The target was the bacterial UPF0102 protein SAMN02745124_01846.

Target sequence: MSRQRSETGKQGEQLAADFLVAAGYRIVARNYREKCGEIDIIARDGPTWVFIEVKARRSRRYGAPIEAVTSHKQRQISATALLYLSRHGLLEAPARFDVVGIDLADAVRPQIVHLKDAFSTS

Starting nanobody, numbered sequentially along the chain: QLQLVESGGGLVQAGGSLRLSCTASGSSEFMGWFRQGPGKEREFVAVIDTDYGDTYYVDSVKGRFTISRDNAKNTLYLQMNSLKSEDTAVYYCAAFIIVRGLYRYWGKGTRVTVSS

Backbone model:
């Protein structure tokens, strides 16, 4: 169970990275870590810095909604992104938070959903 | 437009303490302190999640600085203890709003000078 989820997560992250590159994003970093949290993918969409959470799963039904990132997890990712931007002198750069959902029920034809600006409803 | 007003900066001897305050005109998801020392870029000091209360610090201040917030007064604090000369900087209050992107608001800064 836990090993299958870890392998599912690794496969999903690679698929998300490939999907983003095919969509014209430039991957800047993967699995970026701070004490406050971790960001699965950091990418550029033109001038915009995009911080991406990857949600990988094997569902029984194609097209099922991807599981939401909890408010607390969103806050941890956001704090991590603020530290990244600060360390790289990017405090003024446009930035957003995305979710990429990967369903591996059919590993030959995985289902991918890209939700732009997916964080926070403040 | 979110407005941030800092106070509490000054001259203090090494080993001393100061408390910075920042009053915000509205709500935000995160508030924090950043500082800019002579000849340096602005750097992260501490951030607090305004709802969950989680706090995050740069390693150089951990154990010496404490960030906190009075929700009723919408006021952010930075308690700075065991001050060192390298803590000399202009300290900026910041607020961060995450709604369809990341929005940043900065105070004007308050100067802290630590003399040896």
């Amino acid at each position: 169970m836990s090993r299958q989820r870890s392998e599912t997560g690794k496969q999903g992250e690679q698929l998300a990275a490939d999907f983003l590159v095919a969509a014209g994003y430039r991957i800047v970093a993967r699995n970026y870590r701070e004490k406050c949290g971790e960001i699965d993918i950091i990418a550029r969409d033109g001038p915009t810095w995009v911080f991406i959470e990857v949600k990988a799963r094997r569902s029984r039904r194609y097209g099922a909604p991807i599981e939401a990132v909890t408010s607390h997890k969103q806050r941890q990712i956001s704090a991590t992104a603020l530290l990244y931007l600060s360390r790289h002198g990017l405090l003024e750069a446009p930035a957003r938070f995305d979710v990429v959902g990967i369903d591996l029920a059919d590993a030959v034809r995985p289902q991918i959903v890209h939700l732009k600006d997916a964080f926070s409803t403040s | 437009q979110l407005q941030l007003v800092e106070s509490g900066g000054g001259l203090v001897q090494a080993g001393g303490s100061l408390r910075l305050s920042c009053t915000a005109s509205g709500s935000s998801e995160f508030m924090g302190w950043f500082r800019q020392g002579p000849g340096k870029e602005r750097e992260f000091v501490a951030v607090i999640d305004t709802d969950y209360g989680d706090t995050y610090y740069v390693d150089s201040v951990k154990g010496r600085f404490t960030i906190s917030r009075d929700n009723a007064k919408n006021t952010l604090y930075l308690q700075m203890n065991s001050l060192k000369s390298e803590d000399t900087a202009v300290y900026y209050c910041a607020a961060f709003i995450i709604v369809r992107g990341l929005y940043r608001y900065w105070g004007k800064g308050t100067r802290v000078t630590v003399s040896s």

Every structure and every judgement of binding reported here came from computational prediction rather than measurement.

The first variant introduced Y56L at the end of the binder's CDR2, where the tyrosine had rested against target C36 and A79. Carrying Y56L, the binder was predicted to bind worse than the running best, at this point the starting design. The leucine met target L83 and R87 instead, and binder F30, D49 and Y52 lost some packing against the target helix. The ring probably helped to seat the binder, and it was retained.

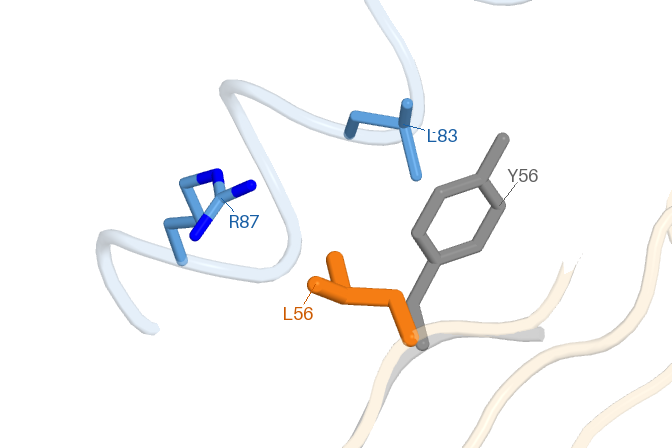
Y56L near target L83 and R87, with the old binder laid onto the new pose (old side chain gray, new side chain orange, target residues blue). Here and below, any dashes link polar atoms that lie close in one sampled model; only those that persist from model to model count as bonds in the text.

In CDR3, I98R replaced an isoleucine that had touched target F97. With I98R in place, predicted binding stayed level. The arginine lay against target F97 and F119, hydrogen-bonded to Q74 and paired its backbone with that of T121, but it also brought a positive charge close to target R75. Repulsion may have cancelled the added contacts, and the edit was not kept.

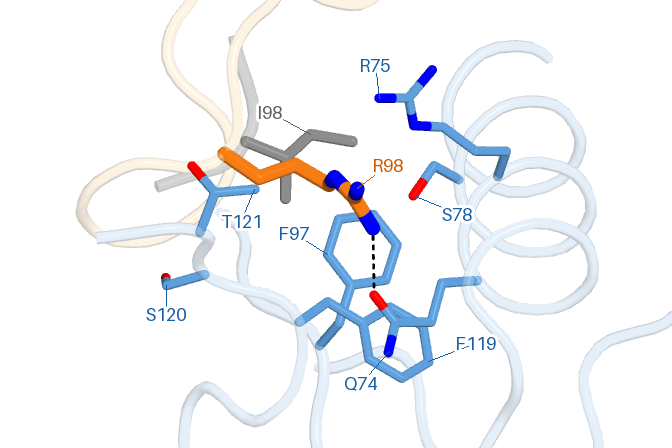
I98R among target Q74, R75, F97, F119 and T121.

Y52F removed the hydroxyl from a CDR2 tyrosine that had packed against target S71, H72 and R75. In the models, the Y52F variant looked like neither a better nor a worse binder than the running best. Phenylalanine met the same residues, which suggested that the hydroxyl contributed little. The tyrosine stayed.

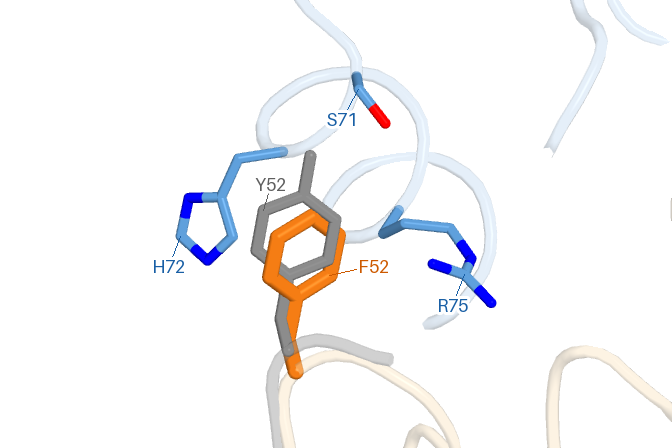
Y52F beside target S71, H72 and R75.

L102E placed an acid in CDR3, where leucine had contacted target L82 and A95 and shared a backbone hydrogen bond with A95. Following L102E, the target was expected to be bound far worse than by the running best. No reliable arrangement of the complex emerged, so new contacts could not be assigned. A likely cause was the cost of stripping water from a carboxylate to set it against a nonpolar surface.

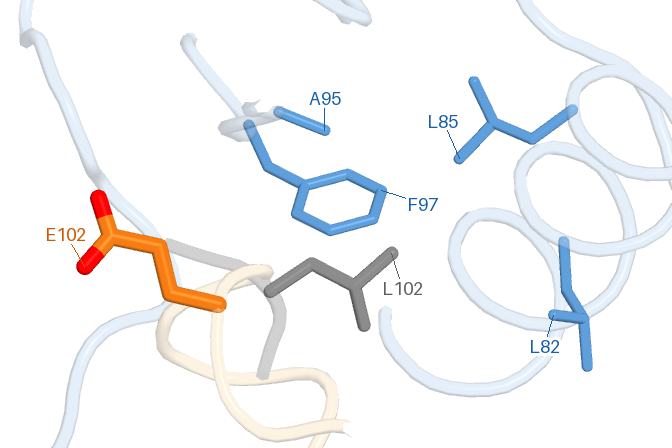
L102E with target L82, L85, A95 and F97.

F30W enlarged a CDR1 ring that had lain along the target helix at R75, S78, A79 and L82. Carrying F30W, the binder was computed to bind like the running best. Tryptophan kept target R75 and A79 and hydrogen-bonded to the R75 backbone, but gave up S78 and L82. Binder I98 and V99 gained packing, while binder Y56 left target A79. The gains and losses apparently balanced, and the edit was set aside.

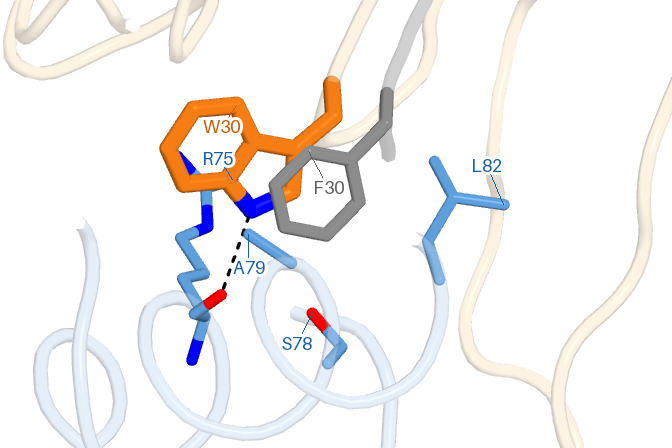
F30W against target R75, S78, A79 and L82.

R104L altered the far end of CDR3, where arginine had hydrogen-bonded to the backbone of target L91 and A93 and packed against L91 and E92. With R104L in place, modelled binding held steady. Leucine touched only target L91, and binder L102 replaced I98 against target F97. The arginine's hydrogen bonds thus seemed dispensable when an aliphatic side chain covered the same loop, although the running best did not change.

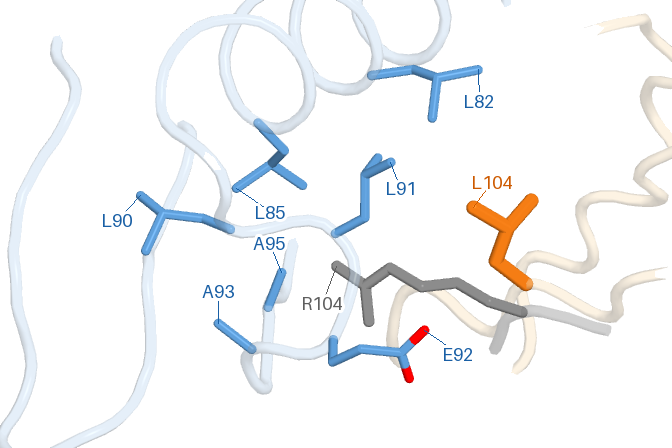
R104L near target L91, E92 and A93.

In CDR1, E29Y exchanged a glutamate that had leaned on target R75 without forming a salt bridge. The E29Y variant looked, by prediction, about as good a binder as the running best. Tyrosine contacted target R75 and T121, and binder I98 gained a backbone hydrogen bond with T121. The extra contact may only have made up for the loss of a negative charge near the arginine, and the edit was not adopted.

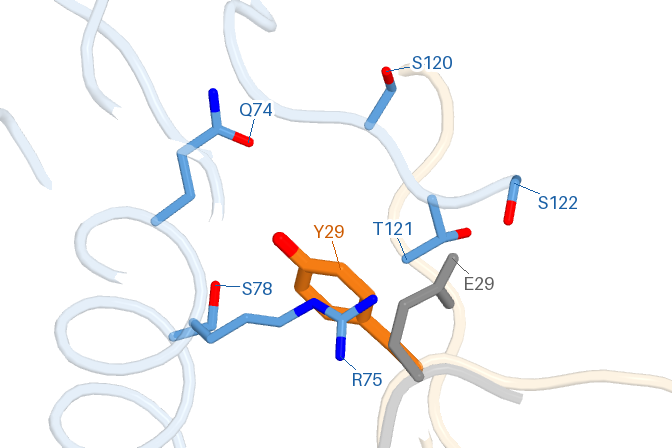
E29Y with target R75, S78, T121 and S122.

L102K put a positive charge in place of the CDR3 leucine that had packed against target L82 and A95. Following L102K, the target was predicted to be bound worse than by the running best. Lysine made no persistent contact, and the backbone bond to target A95 disappeared. Since both charges had now fared poorly, the site appeared to call for a nonpolar side chain.

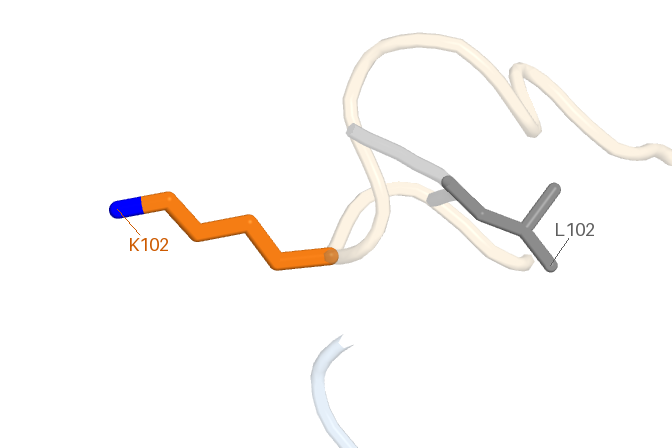
L102K, with the old binder laid onto the new pose and no target residue close enough to be drawn.

F30S removed the CDR1 ring that had covered target R75, S78, A79 and L82. Carrying F30S, the binder was expected to bind worse than the running best. Serine found no stable partner. Binder F44 gained packing against target S86, but binder D54 lost its hydrogen bond to target H72 and binder Y56 left target A79. A small polar residue probably left this face of the helix uncovered.

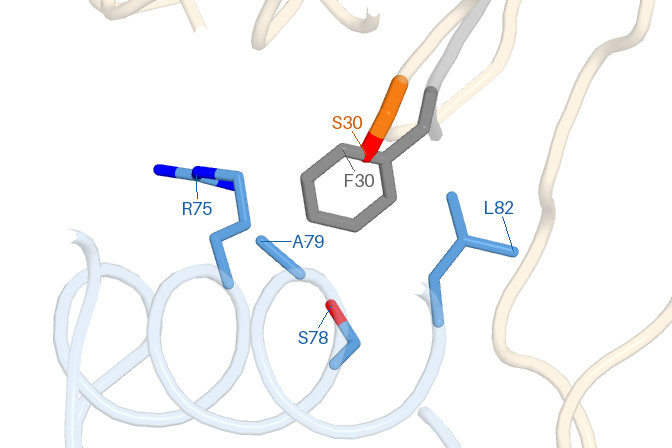
F30S opposite target R75, S78, A79 and L82.

At the base of CDR3, F96M replaced a phenylalanine that had touched target L82. With F96M in place, computed binding was essentially unchanged. Methionine preserved that contact, while binder L102 reached target F97 and binder R104 stopped packing against target L91. A flexible hydrophobic chain seemed to serve as well as a ring, and the phenylalanine remained.

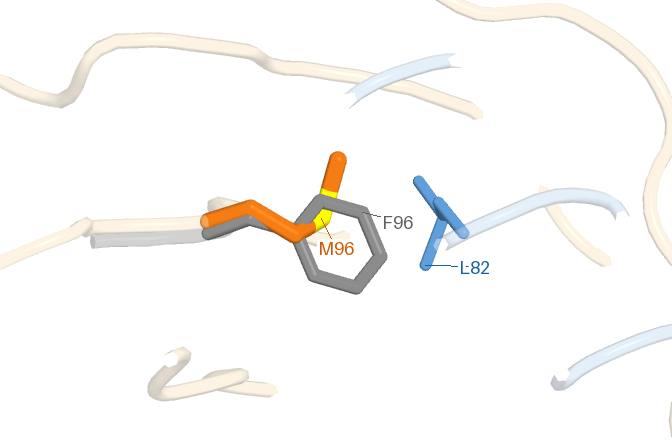
F96M beside target L82.

R104F substituted a ring for the CDR3 arginine that had engaged the target loop from L91 to A93. In the models, the R104F variant looked like a worse binder than the running best. Phenylalanine packed against target L82, L85 and L91 and made no hydrogen bonds. Because leucine had shed the same bonds without penalty, the ring's bulk or rigidity was the likelier cause, although the contacts alone did not establish this.

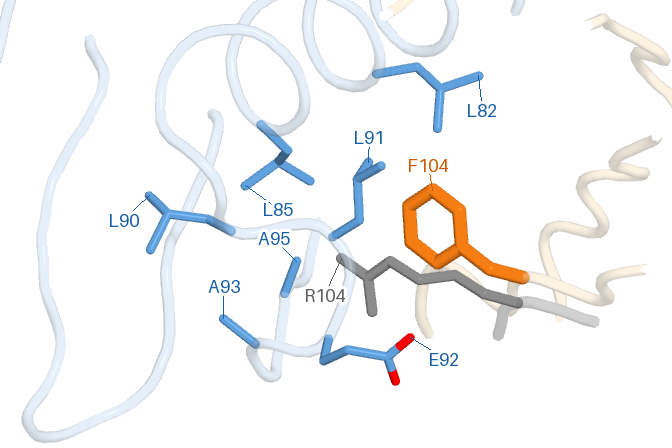
R104F among target L82, L85, L91, E92 and A93.

G101D added a side chain to the CDR3 glycine whose backbone had hydrogen-bonded to target D117. Following G101D, the target was predicted to be bound far worse than by the running best. The binder could not be placed with any confidence. The new carboxylate may have been repelled by target D117, or the loop may have needed a conformation that only glycine readily adopts.

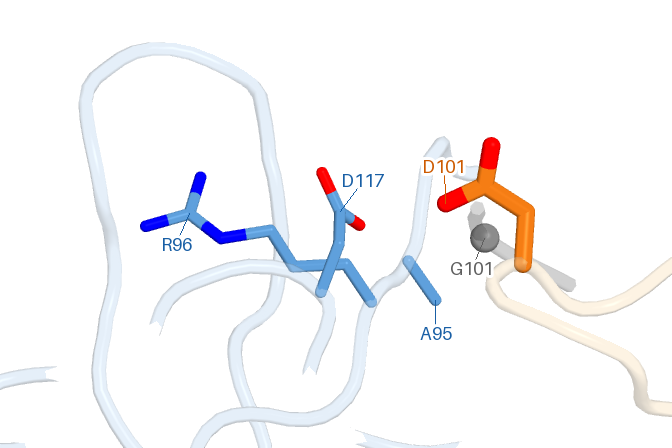
G101D with target A95, R96 and D117.

I98Y introduced an aromatic residue where the CDR3 isoleucine had met target F97. Carrying I98Y, the binder bound worse than the running best in the predictions. Tyrosine spread across target R75, S78, F97 and F119, yet binder D54 lost its hydrogen bond to target H72. Accommodating the rigid ring may have disturbed CDR2, so that broader local packing came at a cost elsewhere.

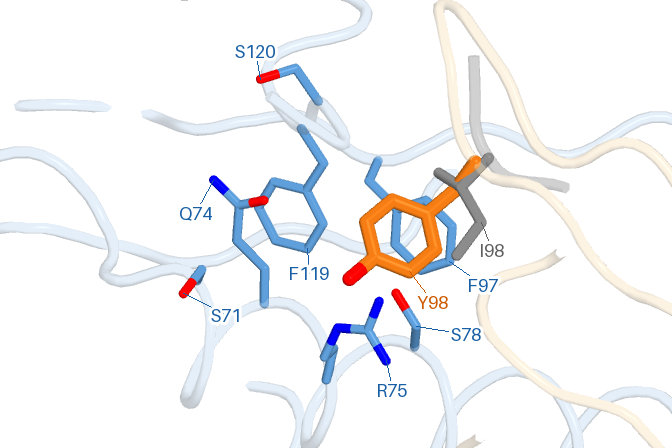
I98Y among target R75, S78, F97 and F119.

E29D shortened the CDR1 glutamate that had rested on target R75 by one methylene group. With E29D in place, predicted binding rose. Aspartate formed a salt bridge with target R75, hydrogen-bonded to it through the binder backbone, and packed against both R75 and T121. The charge was unchanged, so the benefit probably came from geometry, with the shorter chain holding its carboxylate where the arginine could pair with it. This variant became the running best.

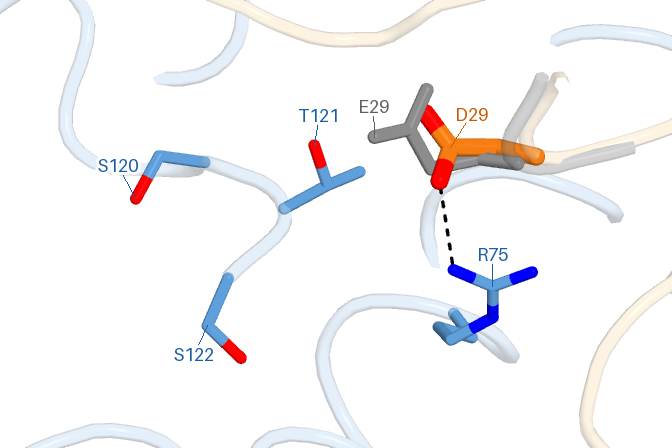
E29D beside target R75, S120, T121 and S122.

On that background, I98E replaced the CDR3 isoleucine, which had packed against target F97 and now also shared a backbone hydrogen bond with T121. The I98E variant looked, as modelled, like a worse binder than the running best. Glutamate traded both contacts for a hydrogen bond to target S78, and binder R104 no longer packed against target E92. The short, charged chain presumably suited the aromatic patch poorly, whereas the longer arginine had been able to lie along it.

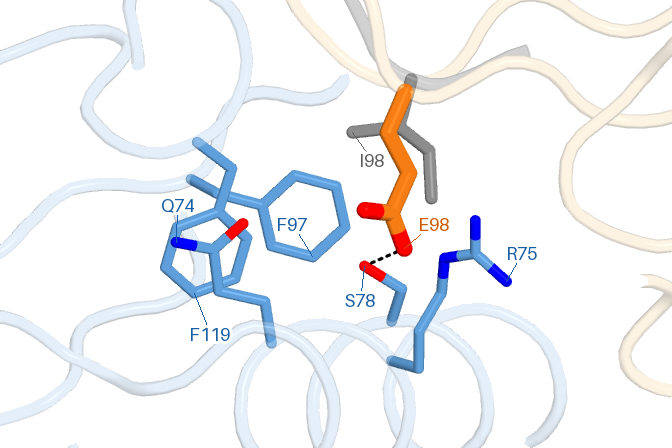
I98E near target R75, S78, F97 and F119.

Y52E placed an acid in CDR2, where the tyrosine of the running best had contacted target H72 and R75. Following Y52E, the target was expected to be bound about as well as by the running best. Glutamate touched both residues and hydrogen-bonded to H72, while binder D29 exchanged its packing against target R75 for a hydrogen bond to T121. The position evidently did not need a ring, but the edit was not carried forward.

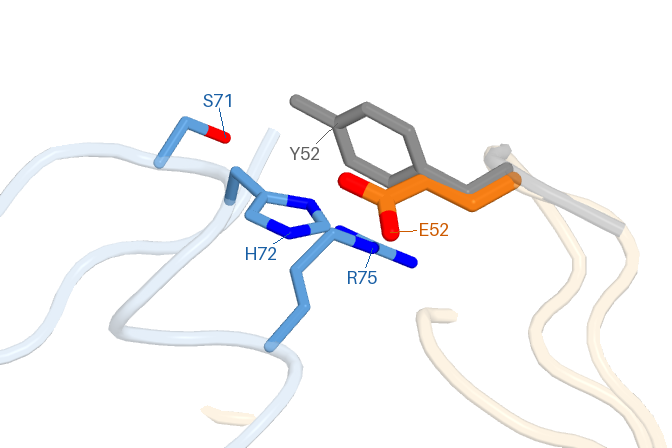
Y52E with target S71, H72 and R75.

F30L substituted a smaller hydrophobic residue for the CDR1 phenylalanine lying over target R75, S78, A79 and L82. Carrying F30L, the binder was predicted to bind better than the running best. Leucine contacted only target S78 and A79, but binder F44 took up target L82 and binder D29 gained a hydrogen bond to target T121. The backbone bond between binder L102 and target A95 was lost. Leucine may have supplied the nonpolar cover that serine lacked while letting its neighbours settle more easily than either ring did. The edit joined E29D in the running best.

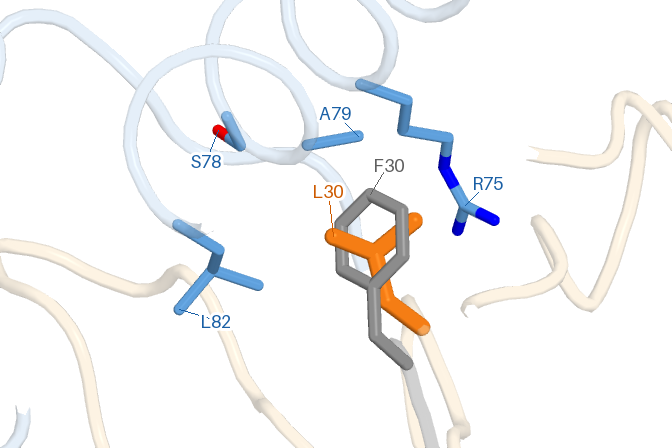
F30L against target R75, S78, A79 and L82.

D29F replaced the CDR1 aspartate that had formed a salt bridge with target R75 and a hydrogen bond with T121. With D29F in place, computed binding fell sharply. Phenylalanine packed against target R75, S78 and T121 and made a backbone hydrogen bond with S122, and binder L102 regained its bond to target A95. These contacts apparently could not replace the aspartate's polar ones. The earlier tolerance of tyrosine was consistent with this, since it had displaced a glutamate with no salt bridge to lose.

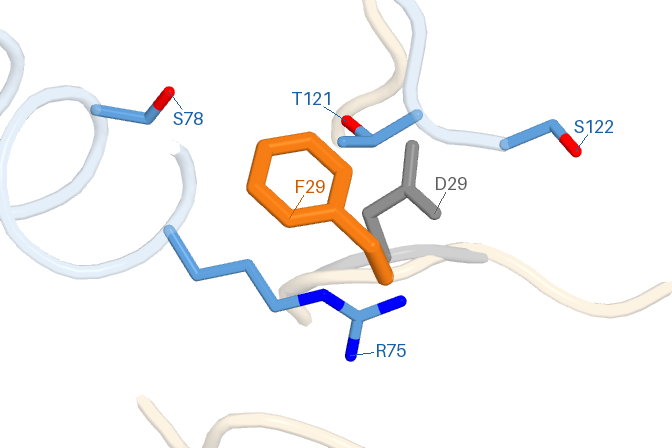
D29F among target R75, S78, T121 and S122.

V99I lengthened a CDR3 valine that had only grazed target F119 and S120. In the predictions, the V99I variant looked no better and no worse a binder than the running best. Isoleucine reached target S122, and binder R100 packed against target D117. Contact with the very end of the target chain was probably too peripheral to matter, and valine was retained.

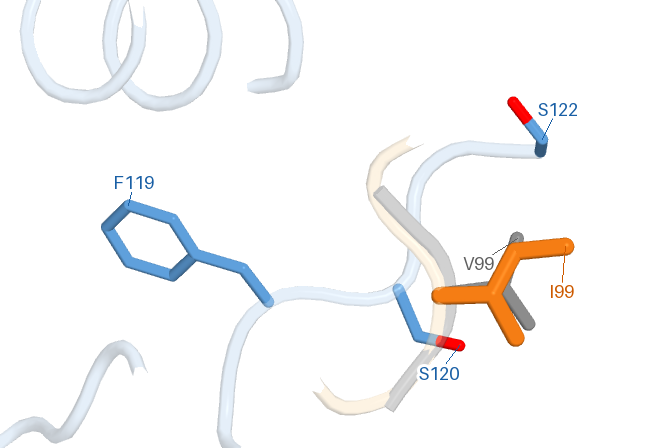
V99I near target F119, S120 and S122.

The best design overall carried E29D and F30L. It was predicted to bind far better than the starting nanobody, and its interface was modelled with confidence.

Final sequence: QLQLVESGGGLVQAGGSLRLSCTASGSSDLMGWFRQGPGKEREFVAVIDTDYGDTYYVDSVKGRFTISRDNAKNTLYLQMNSLKSEDTAVYYCAAFIIVRGLYRYWGKGTRVTVSS

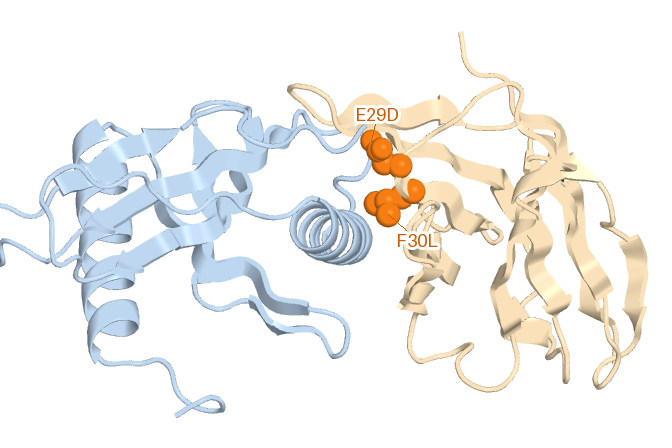
The whole final complex, with the target in pale blue, the binder in pale orange and the side chains changed by E29D and F30L as orange spheres.

Taken together, the predictions favored a binder that surrounded target R75 with well-placed acids and covered the adjoining helix and strands with hydrophobic side chains of suitable size. Aspartate was preferred at binder position 29, where it joined the salt bridges of D49 and D51, neither of which was varied. Leucine was preferred at binder position 30, over target S78 and A79, and tyrosine did better than leucine at position 56. In CDR3, the models favored keeping isoleucine at 98 against target F97, glycine at 101 beside target D117, and leucine at 102 against target A95.

Other binder positions were more permissive: 52 accepted tyrosine, phenylalanine or glutamate, 96 phenylalanine or methionine, 99 valine or isoleucine, and 104 arginine or leucine. The predictions argued against either charge at 102, aspartate at 101, glutamate or tyrosine at 98, serine at 30, phenylalanine at 104, and trading the salt bridge at 29 for a ring. At this site, the fit and placement of a side chain appeared to matter more than how much of the target it touched.